The target is the single-stranded DNA-binding protein of Fructobacillus fructosus, possibly just one domain of it: MINRVVLTGRLTKDVEVRYTQSGVAVGSFNLAVQRPFKDANGERESDFINAVIWRKAAENFANFTGKGALVAIEGRLQTRN

The starting binder is an antibody Fv, with its heavy and light chains each numbered sequentially: VH: QVQLTESGPGLVAPSQSLSITCTVSGFSITGQKMHWVRQPPGKGLEWLVVILNERNIHYNSALKSRLSISKDNSKSQVFLKMNSLQTDDTAMYYCARNAAMAYWGQGTTLTVSS VL: DIELTQSPATLSVTPGDSVSLSCRASQSVKQQLHWYQQKSHESPRLLIKYTFVLESGIPSRFSGSGSGTDFTLSINSVETEDFGMYFCQQNYEYPYTFGGGTKLEIK

Predicted structure:
């Protein structure tokens, strides 16, 4: 089944990096994705999407990005409790 | 081999401005987080600023009104300007790279004195 | 601003001793806590990133632990080249901040 998410947005905070007990890097971040339309006040609202990036890419993402940076991501949608 | 080298004026009078340069060799600074950190003689470290690019800069709020940073990717250089110098701005000034600062220059000394 | 408090301010030991250095944050920094060594007249050197990950080229006698607000740098069997200043640093929230440092000196 198709499960693909492609987003462009701005980081709301620096990527939070942690390492698992087995030494795998995990990067958590939140992306502000501006909606394509204006509300009644003439302002564009944003959706705030939580995302995770794994392994070597996690630390690299943290090094090459920061709070407020414009980024493009591609991944899979996943729900969590 | 990665190397960061700071250069600056050494001695500056109070109320004047500091301009210091970090020159980087051995890797591209394009898209890289670059920091300035200072250390007064015999004291601890104070983080000043990080730059990713001209649209992504975060200053230490205590010093923001006096600091300006820019980056020339083609010359592999990062520039720091600090205005309205006072004697307590006397310190070693370091540039550093990465989110966790894995690479540091050797530092350049600034003395602010009459 | 997140304040990092390091203790003790000075630690006097004999080579071969094992030591622990403390860093306490005024609020949670998760695992975004890093340790640096600075010897006299030298630039800081990254020892440990993200609480416990040893930087390349750092001896395995160094280790880190903790999370949230309480962090520890441990040195198993101190060697003569280990004497100097040790700083913790957080990059969880702007402005980034350093602890005041712990001086490791020969007894």
């Amino acid at each position: 089944m198709i499960n693909r998410v492609v987003l462009t947005g701005r980081l709301t905070k620096d990527v939070e990096v942690r390492y698992t007990q087995s030494g795998v890097a995990v990067g958590s971040f939140n992306l502000a994705v501006q909606r394509p339309f204006k509300d009644a006040n003439g302002e564009r609202e944003s959706d705030f999407i939580n995302a995770v990036i794994w392994r070597k890419a996690a630390e690299n993402f943290a090094n090459f990005t920061g709070k407020g940076a414009l980024v493009a991501i591609e991944g899979r949608l996943q729900t969590r409790n | 081999q990665v190397q960061l080298t700071e250069s600056g004026p050494g001695l500056v009078a109070p109320s004047q401005s500091l301009s210091i340069t970090c020159t980087v060799s051995g890797f591209s600074i394009t898209g890289q987080k670059m920091h300035w950190v200072r250390q007064p003689p015999g004291k601890g470290l104070e983080w000043l600023v990080v730059i990713l690019n001209e649209r992504n800069i975060h200053y230490n709020s205590a010093l923001k009104s006096r600091l300006s940073i820019s980056k020339d990717n083609s010359k592999s250089q990062v520039f720091l300007k600090m205005n309205s110098l006072q004697t307590d701005d006397t310190a070693m000034y370091y540039c550093a790279r990465n989110a966790a600062m894995a690479y540091w220059g050797q530092g350049t000394t600034l003395t602010v004195s009459s | 601003d997140i304040e990092l408090t390091q203790s003790p301010a000075t630690l006097s030991v004999t080579p071969g001793d094992s030591v622990s250095l403390s860093c306490r944050a005024s609020q949670s920094v998760k695992q975004q806590l890093h340790w640096y060594q600075q010897k006299s007249h030298e630039s800081p050197r990254l020892l440990i990133k993200y609480t416990f990950v040893l930087e390349s080229g750092i001896p395995s006698r160094f280790s880190g632990s903790g999370s949230g607000t309480d962090f520890t740098l441990s040195i198993n069997s101190v060697e003569t080249e280990d004497f100097g200043m040790y700083f913790c640093q957080q990059n969880y929230e702007y402005p980034y901040t350093f602890g005041g440092g712990t001086k490791l000196e020969i007894k």

The site has two parts. Target residues Lys13 to Thr20 run from a loop into a strand and mostly face the light chain, offering acidic Asp14 and Glu16 and the packing surfaces of Val17 and Tyr19. A target helix bearing Glu59, Ala62, Asn63 and Phe64 leads into a loop from Thr65 to Lys67, and this part mostly faces the heavy chain.

Nothing here is measured: structures and effects on binding alike are predicted by a computational model.

## Candidate 1: heavy 56, light 50

With heavy Asn56→Leu and light Tyr50→Arg, the antibody scores far below the start. The asparagine, in CDR-H2, hydrogen-bonds to the backbone of target Lys67, which a leucine side chain cannot do. The tyrosine, in CDR-L2, rests against target Val17 and Tyr19. Either loss could matter, but the model cannot place this candidate reliably, so its new contacts are unknown.

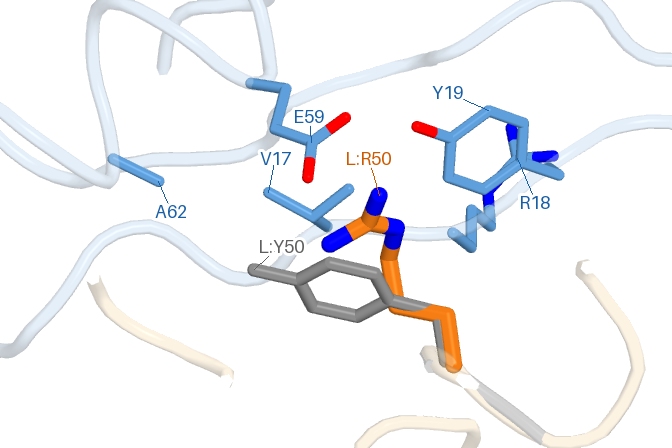
Light Tyr50→Arg is overlaid on the earlier pose near target Val17, Tyr19 and Glu59, with the old side chain gray, the new one orange and the target blue. Throughout, dashed lines are the polar contacts of just the one model drawn; a bond that most other predictions lack is treated as absent in the text.

## Candidate 2: heavy 32 and 98

Heavy Gln32→Ser and Asn98→Gly leave the prediction about level, so the start remains the running best. The shortened residues, in CDR-H1 and CDR-H3, largely withdraw from target Phe64 and Asn63. Heavy Ala99 gains packing against that asparagine, perhaps compensating.

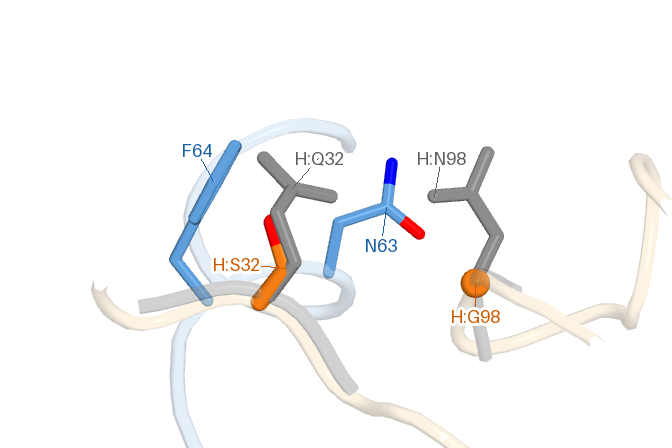
Heavy Gln32→Ser and Asn98→Gly appear beside target Asn63 and Phe64.

## Candidate 3: heavy 32

Heavy Gln32→Phe scores about the same as the start and is not kept. The ring lies against target Phe64, as the glutamine does. Pairing two aromatic side chains can bury nonpolar surface, but it brings no evident advantage here.

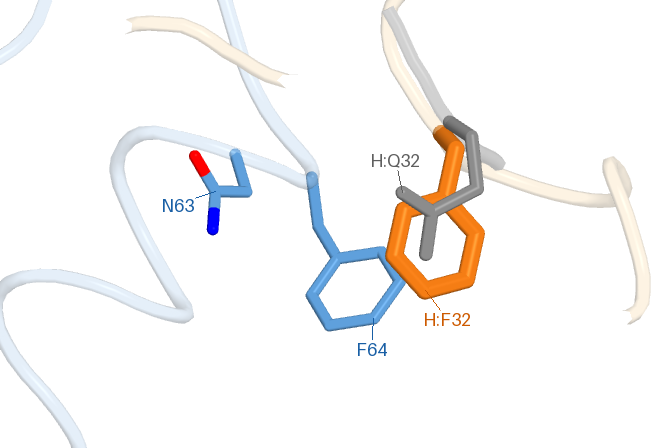
Heavy Gln32→Phe is shown with target Asn63 and Phe64.

## Candidate 4: heavy 52 and 99

Heavy Leu52→Asn with Ala99→Met is more likely to bind, by the model, and becomes the running best. In CDR-H2, the asparagine trades leucine's contact with target Phe64 for a hydrogen bond to the backbone of target Asn63, while staying against Thr65. In CDR-H3, the methionine keeps its backbone bond to target Asn63 and reaches Asp14.

Heavy Lys33 also changes partners, losing its salt bridge to target Asp14 and its bond to Ala62 but pairing backbone to backbone with Asn63. This candidate cannot separate the two mutations' contributions.

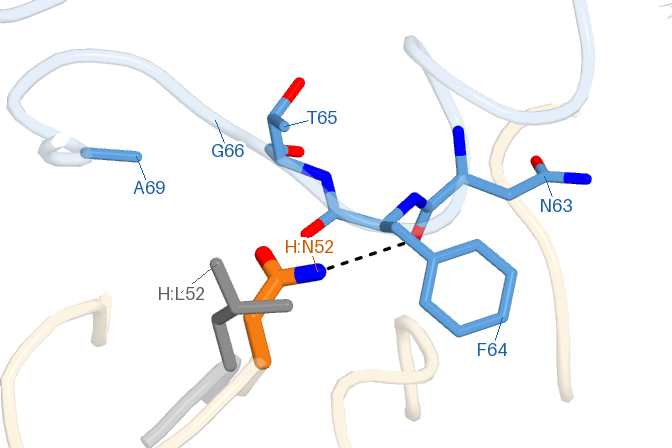
Heavy Leu52→Asn is shown with target Asn63, Phe64 and Thr65.

## Candidate 5: light 52 and 96

The predicted effect of light Phe52→Tyr and Tyr96→Gln is roughly neutral, and neither is carried forward. Both new residues lack a stable target contact, so CDR-L2 loses packing against target Tyr19 and CDR-L3 loses a hydrogen bond to target Asp14. Those contacts may be dispensable, or offset by new packing elsewhere, such as light Tyr92 against target Lys13.

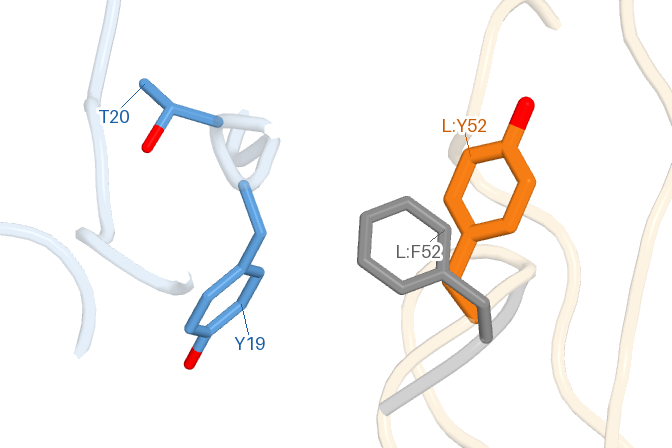
Light Phe52→Tyr appears near target Tyr19 and Thr20.

## Candidate 6: heavy 33

Heavy Lys33→Leu, in CDR-H1, has a large negative predicted effect. Leucine preserves the backbone pairing with target Asn63 but replaces the hydrogen bond to the backbone of Thr65 with simple packing. Heavy Asn52 also loses its hold on both residues. Lysine's long chain and hydrogen-donating tip probably support a polar network that leucine cannot.

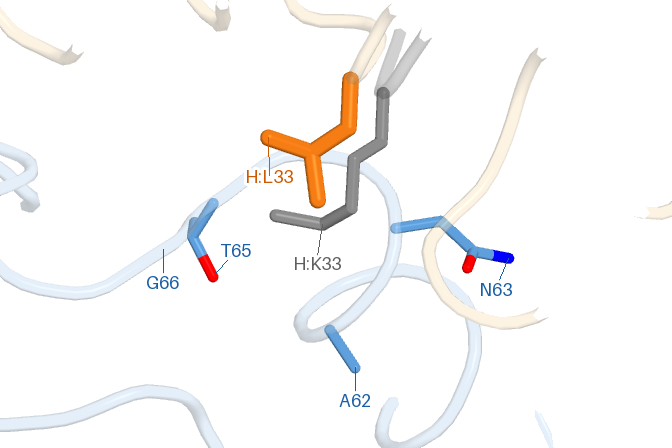
Heavy Lys33→Leu is drawn among target Ala62, Asn63 and Thr65.

## Candidate 7: heavy 56

Heavy Asn56→Glu scores below the running best. Glutamate keeps the contacts with target Gly66 and Lys67 and adds Ala69. However, heavy Asn52 lets go of target Asn63 and Thr65, and heavy His58 loses its bond to the backbone of target Lys67. The longer, charged side chain seems to fit at its neighbours' expense.

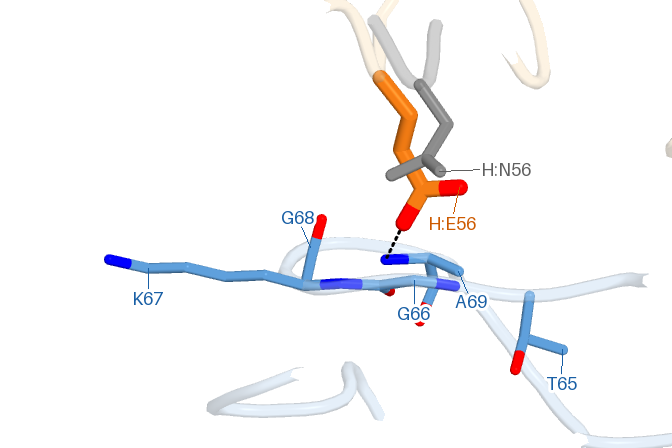
Heavy Asn56→Glu is shown with target Gly66, Lys67 and Ala69.

## Candidate 8: heavy 32, light 52

For heavy Gln32→Arg with light Phe52→Ile, the predicted effect is positive, and both enter the running best. Each position keeps its partner, target Phe64 and Tyr19 respectively. Arginine can lay its flat, charged end on an aromatic ring, while isoleucine offers a compact nonpolar surface. Heavy Met99 gains contact with target Ala62, and light Tyr50 with target Glu59, although light Gln31 loses its bond to target Tyr19. Either mutation could account for the gain.

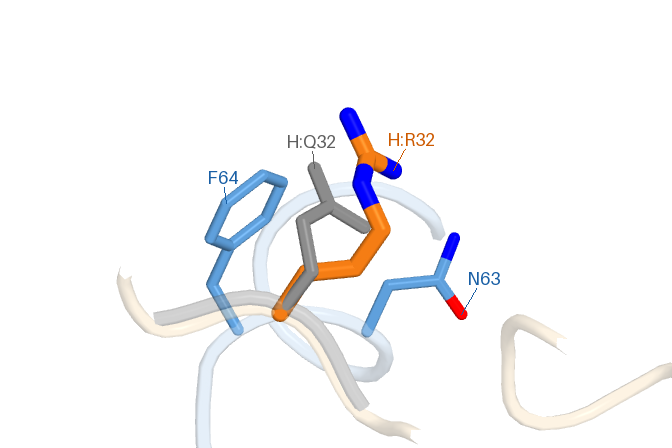
Heavy Gln32→Arg appears beside target Asn63 and Phe64.

## Candidate 9: heavy 52 and 99

Reverting heavy Asn52→Leu and Met99→Ala makes the antibody less likely to bind, by the model. Leucine returns to target Phe64 but cannot supply the hydrogen bond to Asn63, while alanine keeps its own backbone bond there. Heavy Lys33 regains the salt bridge to target Asp14 and loses its contacts with Asn63, largely undoing the rearrangement in candidate 4.

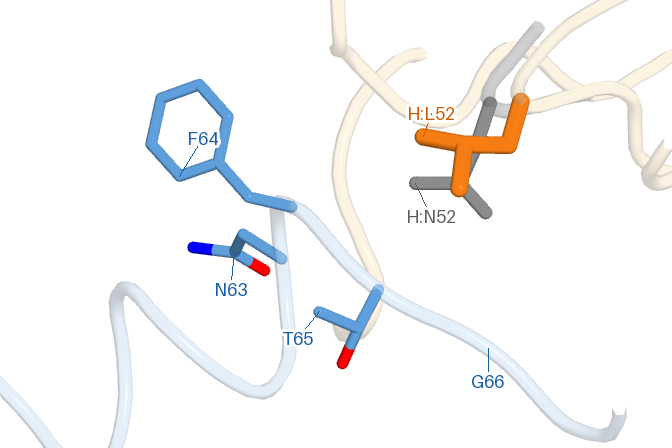
Heavy Asn52→Leu is drawn with target Asn63, Phe64 and Thr65.

## Candidate 10: heavy 31, light 96

Heavy Gly31→Ser and light Tyr96→Arg together score far below the running best. Heavy position 31 only grazes the target either way. The arginine turns a hydrogen bond with target Asp14 into a salt bridge, while heavy Asn52 loses its bond to target Asn63. Burying a charge costs favorable contact with water, which this salt bridge may not repay, though the serine could also strain its loop.

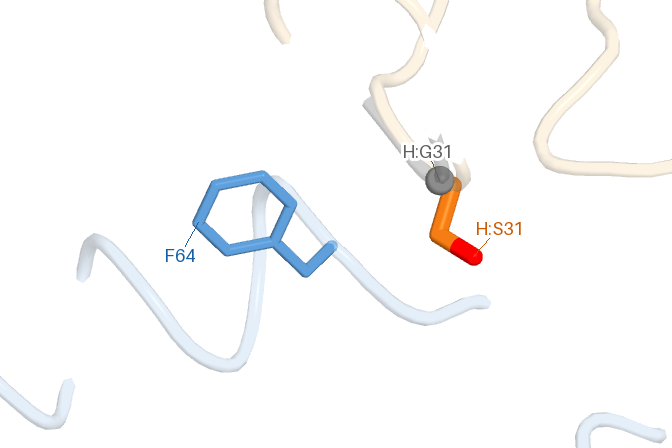
Heavy Gly31→Ser is shown near target Phe64.

## Candidate 11: heavy 52 and 56

The predicted effect of heavy Asn52→Tyr and Asn56→Arg is strongly negative. Their hydrogen bonds each slip one residue along the target backbone, from Asn63 to Phe64 and from Lys67 to Gly68. The new arginine also comes close to target Arg10. Repulsion between these positive charges and the added bulk are both plausible causes.

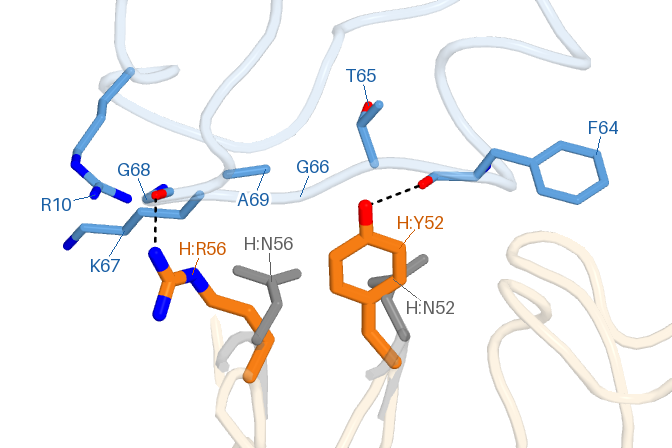
Heavy Asn52→Tyr and Asn56→Arg appear with target Arg10 and Phe64 through Ala69.

## Candidate 12: light 49 and 50

With light Lys49→Leu and Tyr50→Leu, the model finds binding much less likely. In the running best, the framework lysine forms a salt bridge with target Glu59, and the tyrosine spans target Val17, Tyr19 and Glu59. Leucine offers neither the charge nor the broad ring, a reasonable explanation that cannot be checked because no dependable pose emerges.

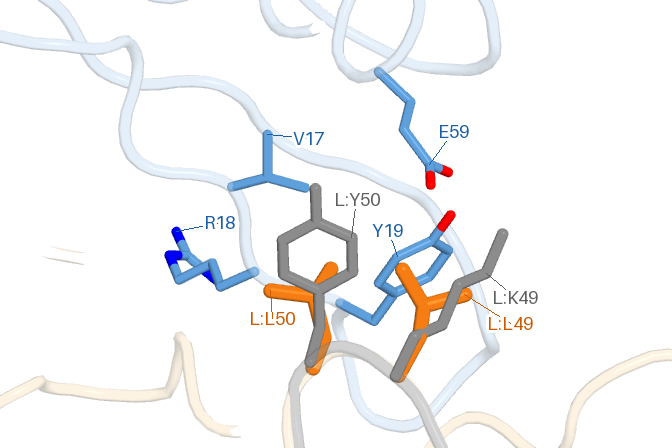
Light Lys49→Leu and Tyr50→Leu are overlaid on the earlier pose beside target Val17, Tyr19 and Glu59.

## Candidate 13: heavy 99

Heavy Met99→Ala scores above the running best and replaces it. Alanine keeps both the packing against target Ala62 and the backbone bond to Asn63, so methionine's length appears unnecessary. Heavy Asn56 gains a bond to the backbone of target Gly66 and contact with Ala69.

This design differs from candidate 9 only at heavy 52, isolating a preference for asparagine over leucine. Yet heavy Asn52 loses its bond to target Asn63 here, so that bond alone cannot explain the preference.

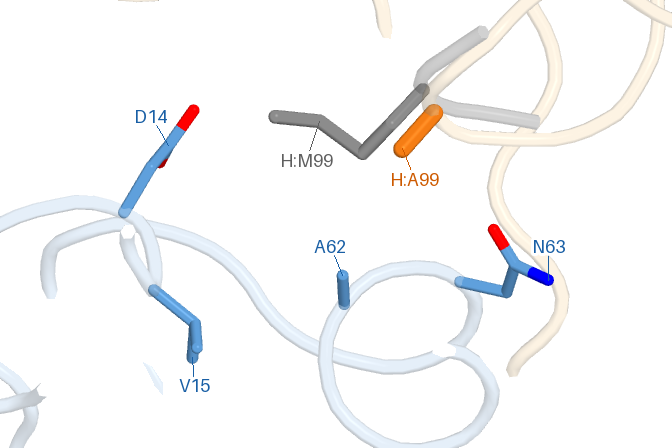
Heavy Met99→Ala is drawn with target Asp14, Ala62 and Asn63.

## Candidate 14: heavy 32 and 52

Heavy Arg32→Ser with Asn52→Leu has a negative predicted effect. Both positions still touch target Phe64, and the leucine still touches Thr65, so their own contacts explain little. Heavy Asn56 loses its new contacts with target Gly66 and Ala69, suggesting an indirect effect on how CDR-H2 sits.

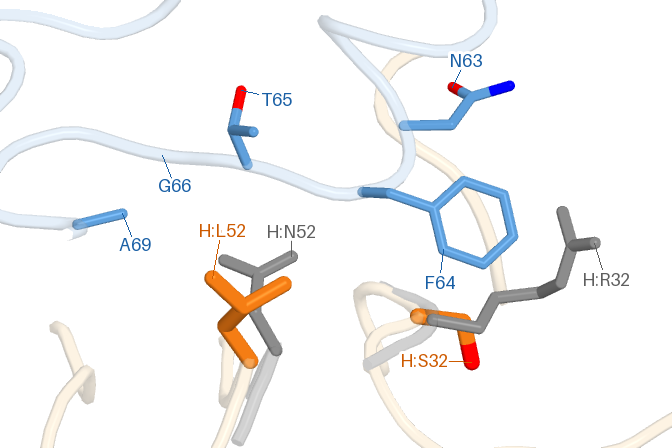
Heavy Arg32→Ser and Asn52→Leu are shown with target Phe64, Thr65 and Gly66.

## Candidate 15: heavy 30 and 52

The pair heavy Thr30→Glu and Asn52→Trp scores below the running best. Heavy position 30 stays at the fringe of the site. The tryptophan leaves target Phe64 and spreads over Thr65, Gly66 and Ala69, while heavy Asn56 loses its packing and its hydrogen bonds to the target loop. The large ring probably crowds out its neighbour.

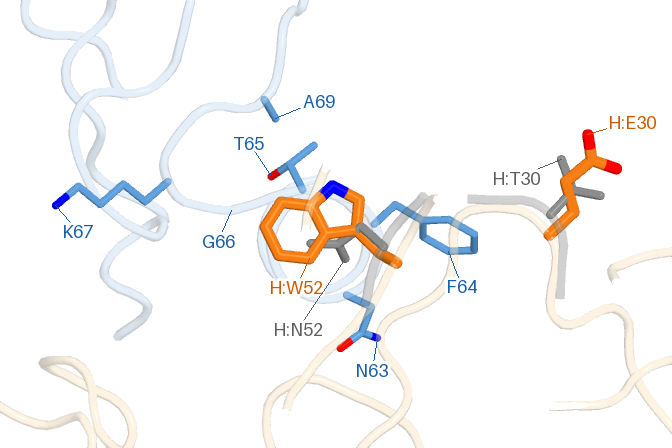
Heavy Thr30→Glu and Asn52→Trp appear with target Phe64, Thr65, Gly66 and Ala69.

## Candidate 16: heavy 32, light 94

Heavy Arg32→Phe and light Tyr94→Trp make binding far less likely, by the model. The phenylalanine stays against target Phe64. In CDR-L3, tryptophan still touches target Asp14 but loses tyrosine's hydrogen bond to it. Since phenylalanine is tolerated in candidate 3, suspicion falls on the missing hydroxyl, though removing the arginine may also cost something.

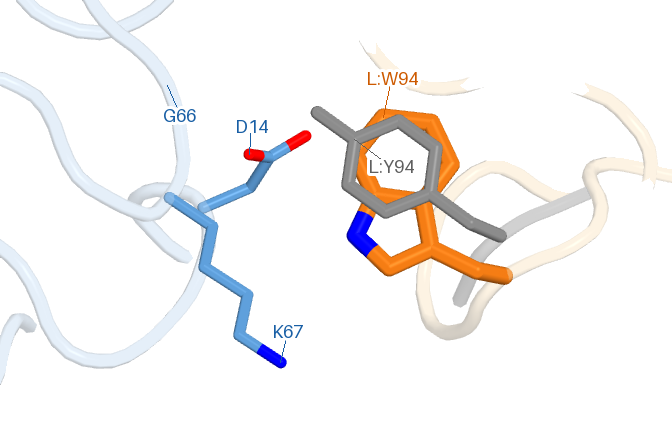
Light Tyr94→Trp is drawn beside target Asp14, Gly66 and Lys67.

## Candidate 17: heavy 98, light 31

Heavy Asn98→Asp and light Gln31→Glu score about level with the running best, which stays unchanged. Each acid keeps the partner of the amide it replaces, target Asn63 and Arg18 respectively. The glutamate, in CDR-L1, forms no salt bridge despite the opposite charge beside it. Light Tyr50 and Ile52 lose some packing without an evident net penalty.

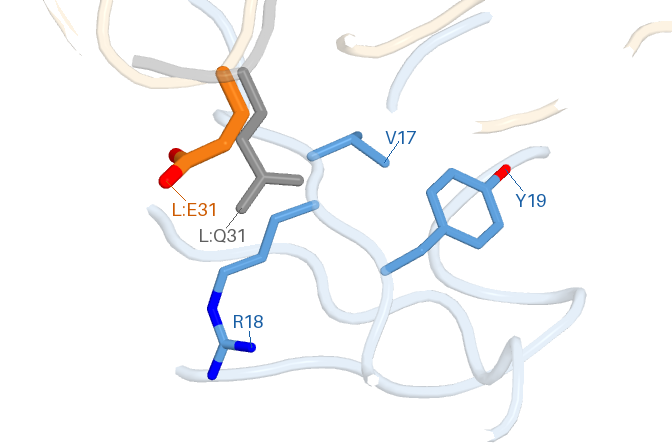
Light Gln31→Glu is shown with target Val17, Arg18 and Tyr19.

## The final design

Candidate 13 is the best overall: VH: QVQLTESGPGLVAPSQSLSITCTVSGFSITGRKMHWVRQPPGKGLEWLVVINNERNIHYNSALKSRLSISKDNSKSQVFLKMNSLQTDDTAMYYCARNAAMAYWGQGTTLTVSS VL: DIELTQSPATLSVTPGDSVSLSCRASQSVKQQLHWYQQKSHESPRLLIKYTIVLESGIPSRFSGSGSGTDFTLSINSVETEDFGMYFCQQNYEYPYTFGGGTKLEIK

It carries heavy Gln32→Arg, heavy Leu52→Asn and light Phe52→Ile, with heavy 99 back at alanine. It scores far above the start, and the model is confident in its interface.

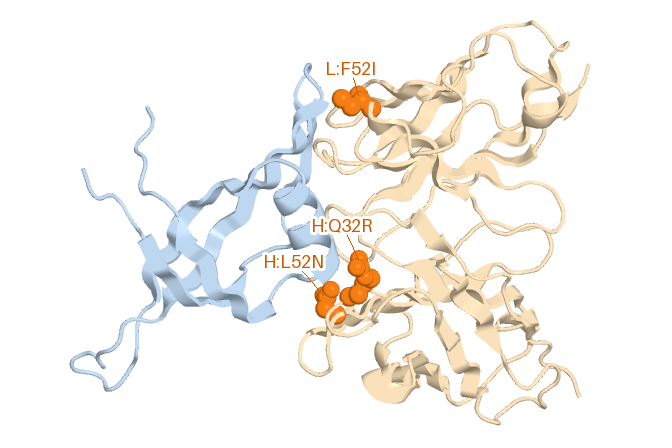
The whole final complex shows the target in pale blue and the binder in pale orange, with side chains that differ from the start as orange spheres.

## What this target wants from a binder

Along the target's helix end and following loop, the predictions favor polar side chains that bond to exposed backbone. Single-position comparisons support heavy Lys33 over leucine, heavy Asn52 over leucine and heavy Asn56 over glutamate. They also favor small alanine over methionine at heavy 99, whose backbone supplies the hydrogen bond. Heavy 32, against target Phe64, tolerates several side chains, and arginine there is favored jointly with light Ile52.

On the light chain, the evidence comes from paired mutations and is less certain. The predictions favor keeping positive light Lys49 at target Glu59, aromatic light Tyr50 across target Val17 and Tyr19, and the hydroxyl of light Tyr94 at target Asp14. Light 31 and heavy 98 look more permissive, and light 96 accepts glutamine.

The lower-scoring designs suggest avoiding bulky rings at heavy 52, long charged residues at heavy 56 and arginine at light 96. Above all, the predictions favor preserving the hydrogen bonds around target Asn63 to Lys67 over adding a contact that disturbs them.